# Side-chain substitutions in a minibinder for NapD

The target is the chaperone NapD from Alphaproteobacteria.

Target sequence: MNVCGCLVHAAPDRVDGCAEDMLAMDGVEIHGRSDEGRFVVVVEDTPSLRASETIMALHQIPGVLSVTLTYHHFEDLTDTPAQAPLSSPTQSGAQTHDHL

Starting binder: SMSLVDYFKKVYEKHKKKFSKDFRERAEEYIEILESGEYDEDIVYSAFDYLMLLINYGKENKDKLFNYLLSYLDKNGLYDEDYYEAFVDFFENN

The predicted pose of the binder on its target:
């Protein structure tokens, strides 16, 4: 059974409310929560909805600032710190060929 | 030259009546955020994920959007190959 991983970021005043709303959704499991209102969420198909439809509904929850699919692939994007955020702020695009 | 945001708006407007009010409102909020130019890059990824899900749900041709997405990410210094590959794999396998 395939599962889709998401990172959900909730506004500070909605963190508890977003958690309650997500727990009420079929096919949604919360696997981690940070002090900053970021949730590791796993979404799977249900008899009535595909995971993709449920993920669209996560975006609808009041107070959800973002839902990113990068955790769909179980931390592959974060295994190499120099890789994932090497988009890292110090090397991100503003500094490249523009130095003159 | 049509920007990625302009293209998303064009495709969204073509099909928006197919979507519920709540889906339309969120998509328009993301479009406004992208048009502002003042946002965190995680919101950019989130908005693109959402708009691509809407386009896929509406059965629109995705190839033009992938090409515009790549151009947008590159132009704004936001390209991340691992993120893009994860994004493509999600839509190809789900």
């Amino acid at each position: 059974m395939n599962v889709c991983g998401c990172l959900v970021h909730a506004a500070p005043d909605r963190v508890d409310g977003c958690a309650e709303d997500m727990l009420a959704m079929d096919g949604v499991e919360i696997h981690g929560r940070s002090d900053e209102g970021r949730f590791v969420v796993v979404v799977e198909d249900t008899p009535s909805l595909r995971a993709s439809e449920t993920i669209m509904a996560l975006h609808q929850i009041p107070g959800v600032l973002s839902v990113t699919l990068t955790y769909h692939h179980f931390e592959d994007l974060t295994d190499t710190p120099a890789q994932a955020p090497l988009s890292s702020p110090t090397q991100s695009g503003a500094q490249t060929h523009d130095h003159l | 030259s049509m920007s990625l945001v302009d293209y998303f708006k064009k495709v969204y407007e073509k099909h928006k009546k197919k979507f519920s009010k709540d889906f339309r409102e969120r998509a328009e909020e993301y479009i406004e955020i992208l048009e502002s130019g003042e946002y965190d890059e995680d919101i950019v990824y989130s908005a693109f994920d959402y708009l691509m899900l809407l386009i896929n749900y509406g059965k629109e041709n995705k190839d033009k959007l992938f090409n515009y997405l790549l151009s947008y990410l590159d132009k704004n210094g936001l390209y991340d190959e691992d993120y893009y590959e994860a994004f493509v794999d999600f839509f190809e396998n789900n």

All structures and binding changes here are computational predictions, not experimental observations.

## 1. A86Y

Per the model, A86Y moves binding downward from the starting design. The binder's A86, in helix 5, has no steady contact, whereas tyrosine reaches target L69 and Y71 and forms a backbone hydrogen bond with Y71. However, the binder shifts, and its F90 leaves target S52 and I55. The added bulk may cost more nearby than it gains locally.

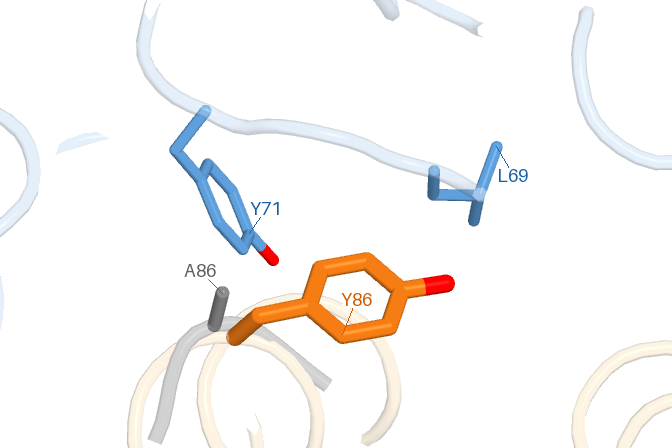
Binder A86Y near target L69 and Y71, with the old side chain gray, the new one orange and target residues blue. In every panel, a dashed line is a polar contact in that particular model; only those that persist from model to model count as bonds in the text.

## 2. Y50R

Next is Y50R, and predicted affinity worsens sharply. In binder helix 3, Y50 rests against M56 and H59 of the target's helix and hydrogen-bonds to its Q60. The mutant cannot be placed reliably on the target. A flexible, charged arginine is probably a poor replacement for a ring that supplies both broad packing and a polar tip.

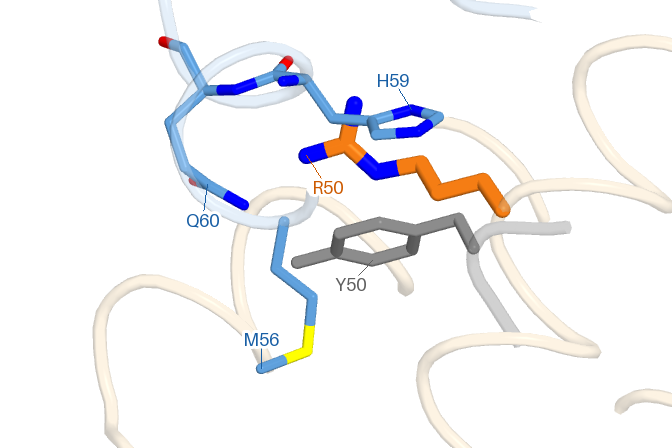
Binder Y50R, overlaid on the earlier pose, with target M56, H59 and Q60.

## 3. D42T and L53R

With D42T and L53R, the design is expected to be a far weaker binder. Both sit in helix 3, where D42 forms a salt bridge with target R38 and L53 nestles against target S52, I55 and M56. No dependable pose emerges. Losing a charge pair and pushing a charge into a largely nonpolar patch could each hurt, and this mutant cannot separate them.

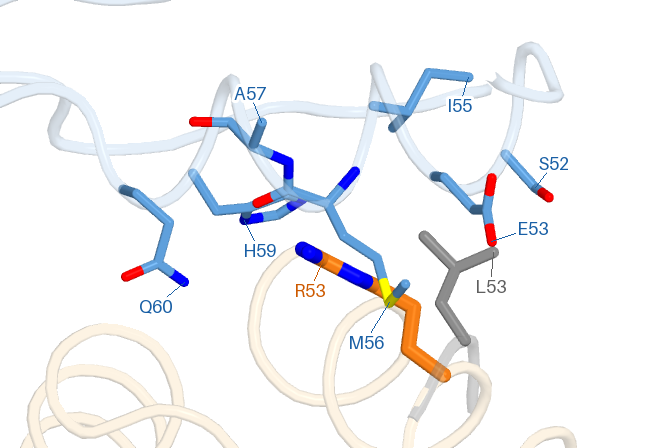
Binder L53R, overlaid on the earlier pose, near target S52, I55 and M56.

## 4. S46L and Y83N

Checked in silico, S46L with Y83N looks like a major downgrade. S46, in binder helix 3, touches target S66 and hydrogen-bonds to the backbone of target V67, while Y83 in helix 5 has no regular partner. The mutant's placement is uncertain. Leucine cannot make serine's side-chain hydrogen bond, although this pair alone does not tell us which substitution is responsible.

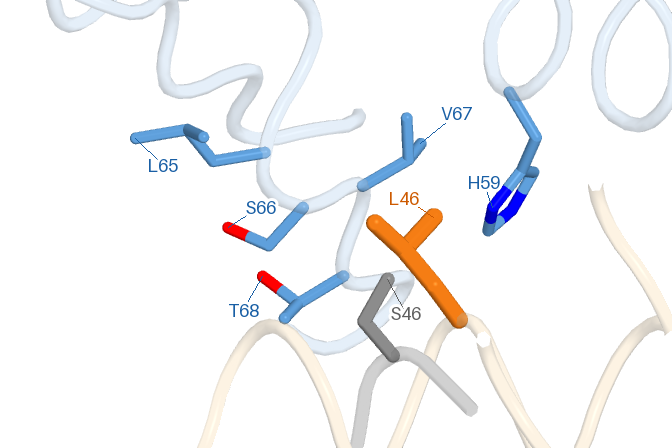
Binder S46L, overlaid on the earlier pose, beside target S66 and V67.

## 5. S46V and Y50L

Modelled binding falls steeply after S46V and Y50L, and no clear binding mode remains. Helix 3 loses two hydroxyl groups: serine's, which bonds to the target's V67 backbone, and tyrosine's, at the contact with target Q60. It also loses the ring lying against target M56 and H59. Nonpolar side chains apparently cannot replace this combination.

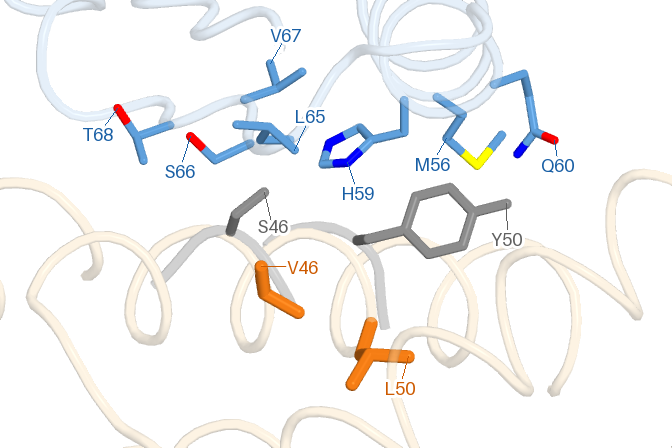
Binder S46V and Y50L, overlaid on the earlier pose, with target M56, H59, Q60, S66 and V67.

## 6. S46D and F90Q

For S46D with F90Q, computed affinity is much worse. F90, in binder helix 5, fits among target C4, S52, I55, L69 and H72, spanning helix and strands. Glutamine offers this patch a polar amide, while aspartate at binder position 46 brings a charge close to the target's backbone. Either could be unfavorable, but there is no trustworthy pose to inspect.

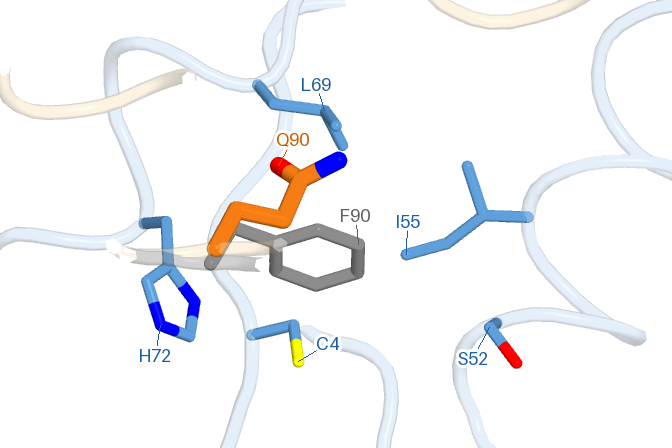
Binder F90Q, overlaid on the earlier pose, among target C4, S52, I55, L69 and H72.

## 7. R26I and D80L

The mutant carrying R26I and D80L is predicted to be a much weaker binder. From helix 2, R26 hydrogen-bonds to the backbone of target H59, V64 and L65 and leans on H59. D80, in a binder loop, makes no lasting contact. The new arrangement is unresolved. Losing arginine's reach and hydrogen-bond donors is a plausible cause, though D80L may contribute.

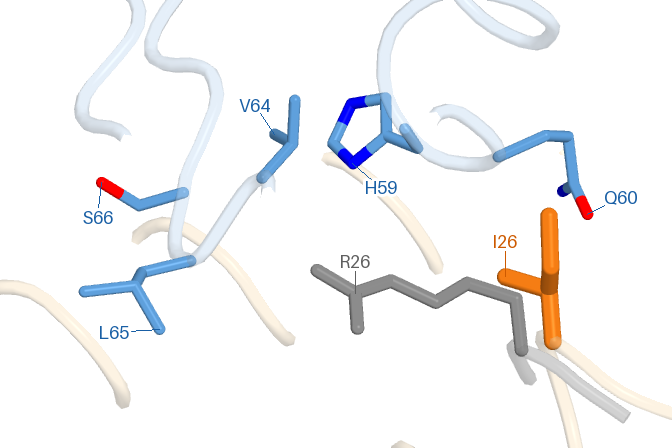
Binder R26I, overlaid on the earlier pose, near target H59, V64 and L65.

## 8. D89L and F90I

In silico, D89L with F90I looks like a downgrade. In helix 5, L89 reaches target L77, where D89 had no steady partner. I90 keeps target C4 and L69 but gives up S52, I55 and H72. The pose shifts, and binder Y83 meets target L69. The new contacts seem not to make up for the ring's wider coverage.

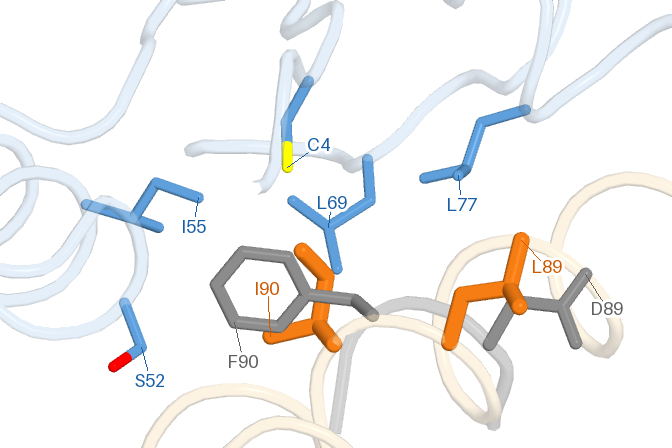
Binder F90I and D89L with target C4, S52, I55, L69 and L77.

## 9. S46L

According to the model, S46L alone sends binding far downward. Serine's fit against target S66 and the V67 backbone gives way to an ill-defined complex. S46L is therefore sufficient for a large loss without the Y83N of mutant 4. The site probably needs a small side chain that can hydrogen-bond to the strand.

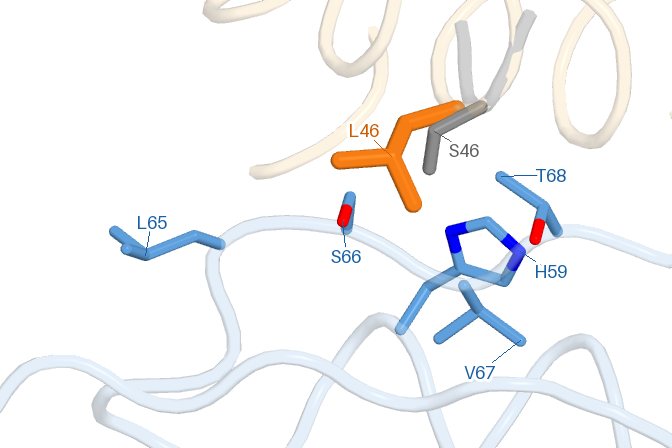
Binder S46L, overlaid on the earlier pose, with target H59, S66 and V67.

## 10. R26N and F90T

Now take R26N with F90T: predicted affinity worsens greatly, with no reliable docking geometry. Asparagine can donate hydrogen bonds but is probably too short to reproduce arginine's bonds to the target backbone at H59, V64 and L65. Threonine offers much less surface than phenylalanine to the patch around target I55 and L69. Their separate costs are unknown.

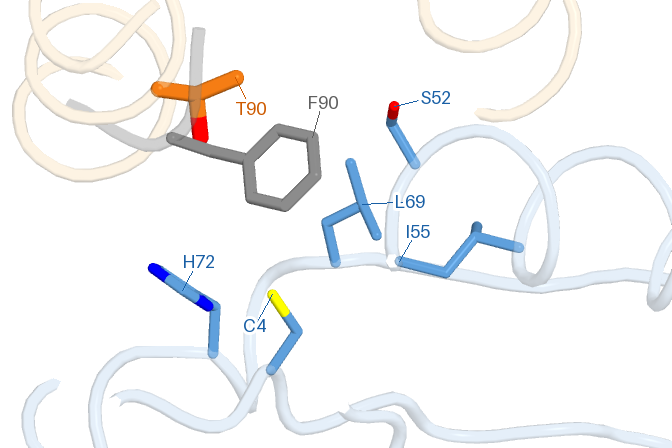
Binder F90T, overlaid on the earlier pose, near target C4, I55 and L69.

## 11. S46I and F90S

As a variant of the best design so far, still the starting sequence, S46I with F90S is computed to bind far more weakly. Isoleucine puts branched bulk where serine bonded to target V67, and the new serine removes the ring facing target C4, I55 and L69. Both may be mismatches of size and polarity, although the model settles on no convincing complex.

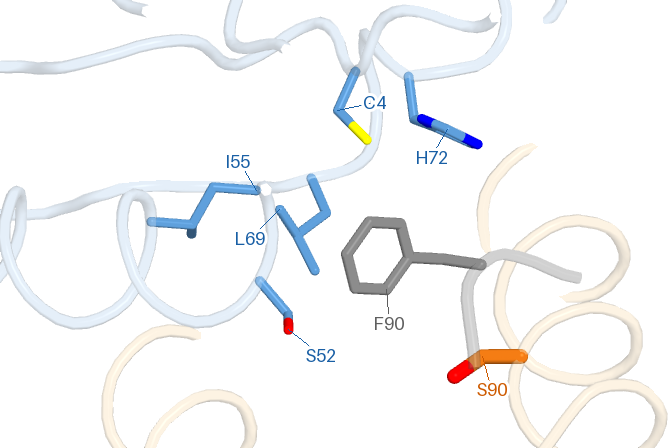
Binder F90S, overlaid on the earlier pose, among target C4, S52, I55, L69 and H72.

## 12. F90W

Checked computationally, F90W looks like a wash, and it is not carried forward. The binder repositions, and tryptophan holds none of phenylalanine's contacts with target C4, S52, I55, L69 and H72, nor any steady new one. The contacts do not explain the tie, so we cannot conclude that tryptophan fits the same patch.

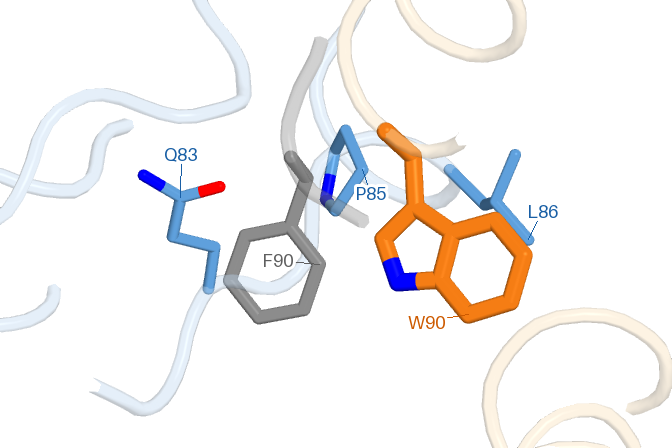
Binder F90W in the new pose, with target Q83, P85 and L86.

## 13. D49V

Per the model, D49V moves binding upward, making this the best design so far. In helix 3, D49 touches target L69 and hydrogen-bonds to its backbone, whereas valine keeps only the packing. As the pose shifts, binder S46 and Y83 gain packing against target V67 and T68 respectively, and binder Y57 leaves target M56. Removing a charge beside a nonpolar residue, or the repositioning itself, may outweigh the lost bond.

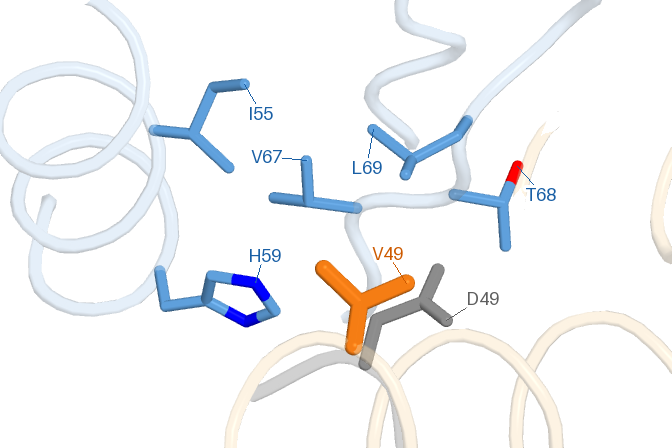
Binder D49V beside target V67, T68 and L69.

## 14. Y83L and F90W

With Y83L and F90W added to the D49V design, predicted affinity deteriorates severely. Before the change, binder Y83 lies against target T68, and binder F90 against target C4, S52, I55 and L69. Afterward, the binder has no well-defined position. F90W's earlier tie might point to Y83L, but that tie came without D49V, so neither substitution is isolated.

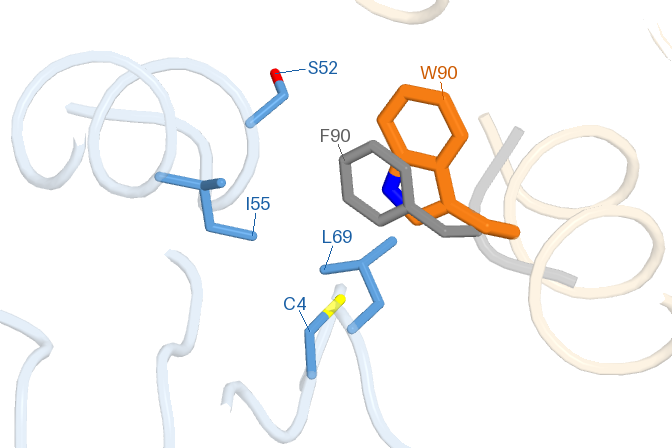
Binder F90W, overlaid on the earlier pose, with target C4, S52, I55 and L69.

## 15. Y45T

As a variant of the best design so far, Y45T is a far weaker binder in the model. Y45, in helix 3, only grazes target T68, while threonine packs against it, and binder N94 gains packing and a hydrogen bond with target S52. Yet binder V49 and A86 lose target L69, and binder Y83 loses target T68. Tyrosine may support the surrounding interface more than its own light contact suggests.

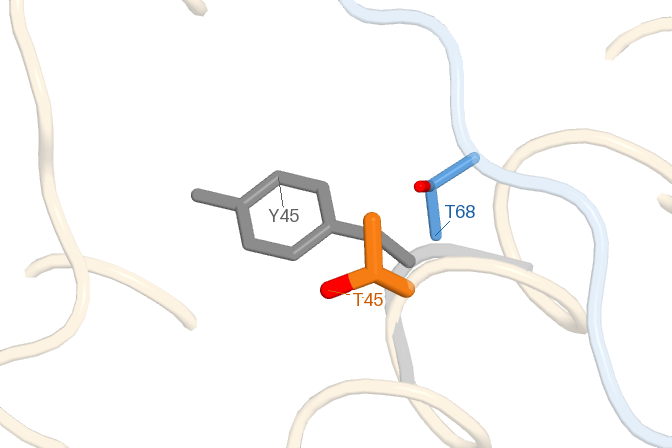
Binder Y45T next to target T68.

## 16. F23Q and N94Q

In silico, F23Q with N94Q looks like an upgrade, and both join D49V in the best design so far. In helix 2, F23 lies against target M56, whereas Q23 merely brushes M56 and Q60. At the binder's C-terminus, Q94 keeps asparagine's hydrogen bond to target N2 and adds packing and a hydrogen bond with target S52, plausibly through its extra length.

Elsewhere, binder R26 gains packing with target H59 and Q60, as does binder Y45 with target T68. Binder Y30, S46 and V49 lose packing with target H59, V67 and L69 respectively. The benefit cannot be assigned to either substitution alone.

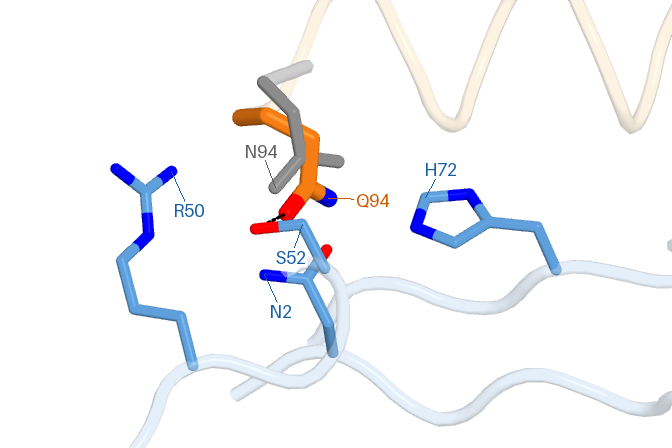
Binder N94Q with target N2, R50, S52 and H72.

## 17. Y68K

Modelled binding after Y68K moves neither appreciably up nor down, and the substitution is not kept. At this position in binder helix 4, neither tyrosine nor lysine steadily engages the target, which probably explains the tolerance.

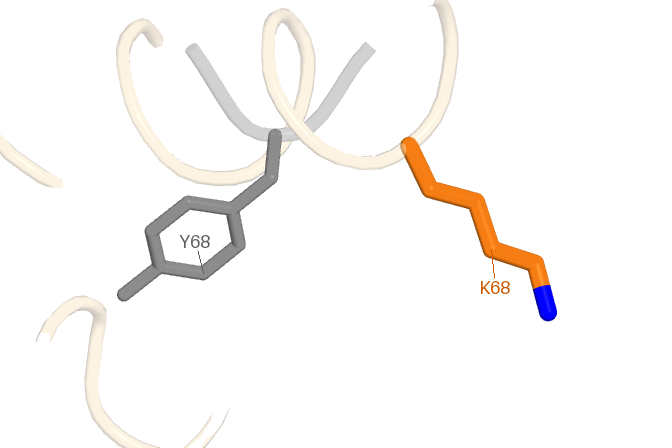
Binder Y68K, with no target residue close enough to be drawn.

## 18. R26G and D42P

For R26G with D42P, predicted affinity drops heavily. Glycine loses arginine's hydrogen bonds to the target's H59 and V64 backbone and its packing with H59 and Q60. Proline trades the salt bridge with target R38 for a backbone hydrogen bond to target T68. Binder Y30 regains packing with target H59, but binder S46 loses its hydrogen bond there. Both new residues also tend to destabilize helices, which may add to the cost.

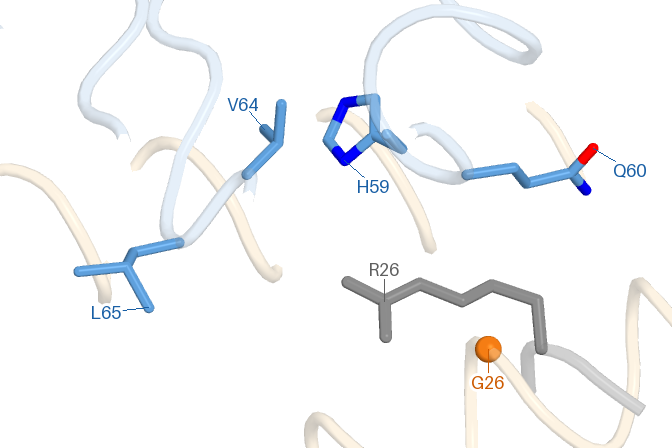
Binder R26G near target H59, Q60, V64 and L65.

## The best design and what NapD wants

The best design overall carries F23Q, D49V and N94Q, and is predicted to bind far better than the start, with a confidently modelled interface.

Final binder: SMSLVDYFKKVYEKHKKKFSKDQRERAEEYIEILESGEYDEDIVYSAFVYLMLLINYGKENKDKLFNYLLSYLDKNGLYDEDYYEAFVDFFENQ

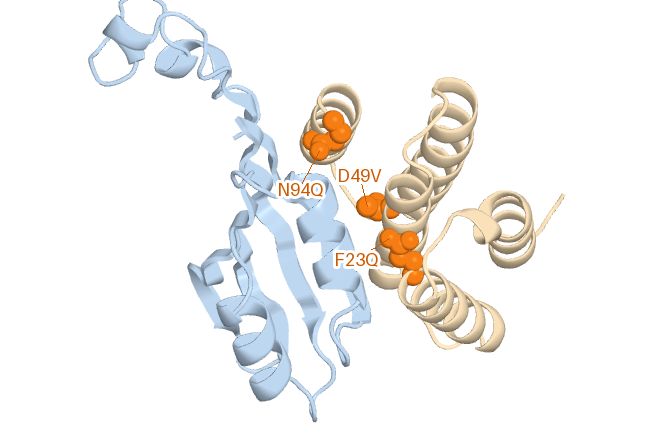
The final complex, with the target pale blue, the binder pale orange and side chains that differ from the start as orange spheres.

Against the target's helix, the predictions favor an aromatic Y50 on the binder, covering target M56, H59 and Q60, and a nonpolar L53, covering target S52, I55 and M56. Binder F90 links that helix to the target's strands, and no mutant replacing it ranks higher.

Along the strands, they favor a small, hydrogen-bonding S46 on the binder, tyrosine at 45, and valine over aspartate at 49. Binder Y83, A86, F87 and D89 extend the contact across target L69 to H72. The favored polar links are binder R26 to the target's backbone, binder Y30 to target H59, binder D42 to target R38, and binder Q94, tested only alongside Q23, to target N2 and S52.

The clearest things to avoid in the binder come from single substitutions: leucine at 46, arginine at 50, threonine at 45 and tyrosine at 86. Paired substitutions also argue, less directly, against shortening R26, removing the charge of D42, adding one at 53, or making position 90 small or polar.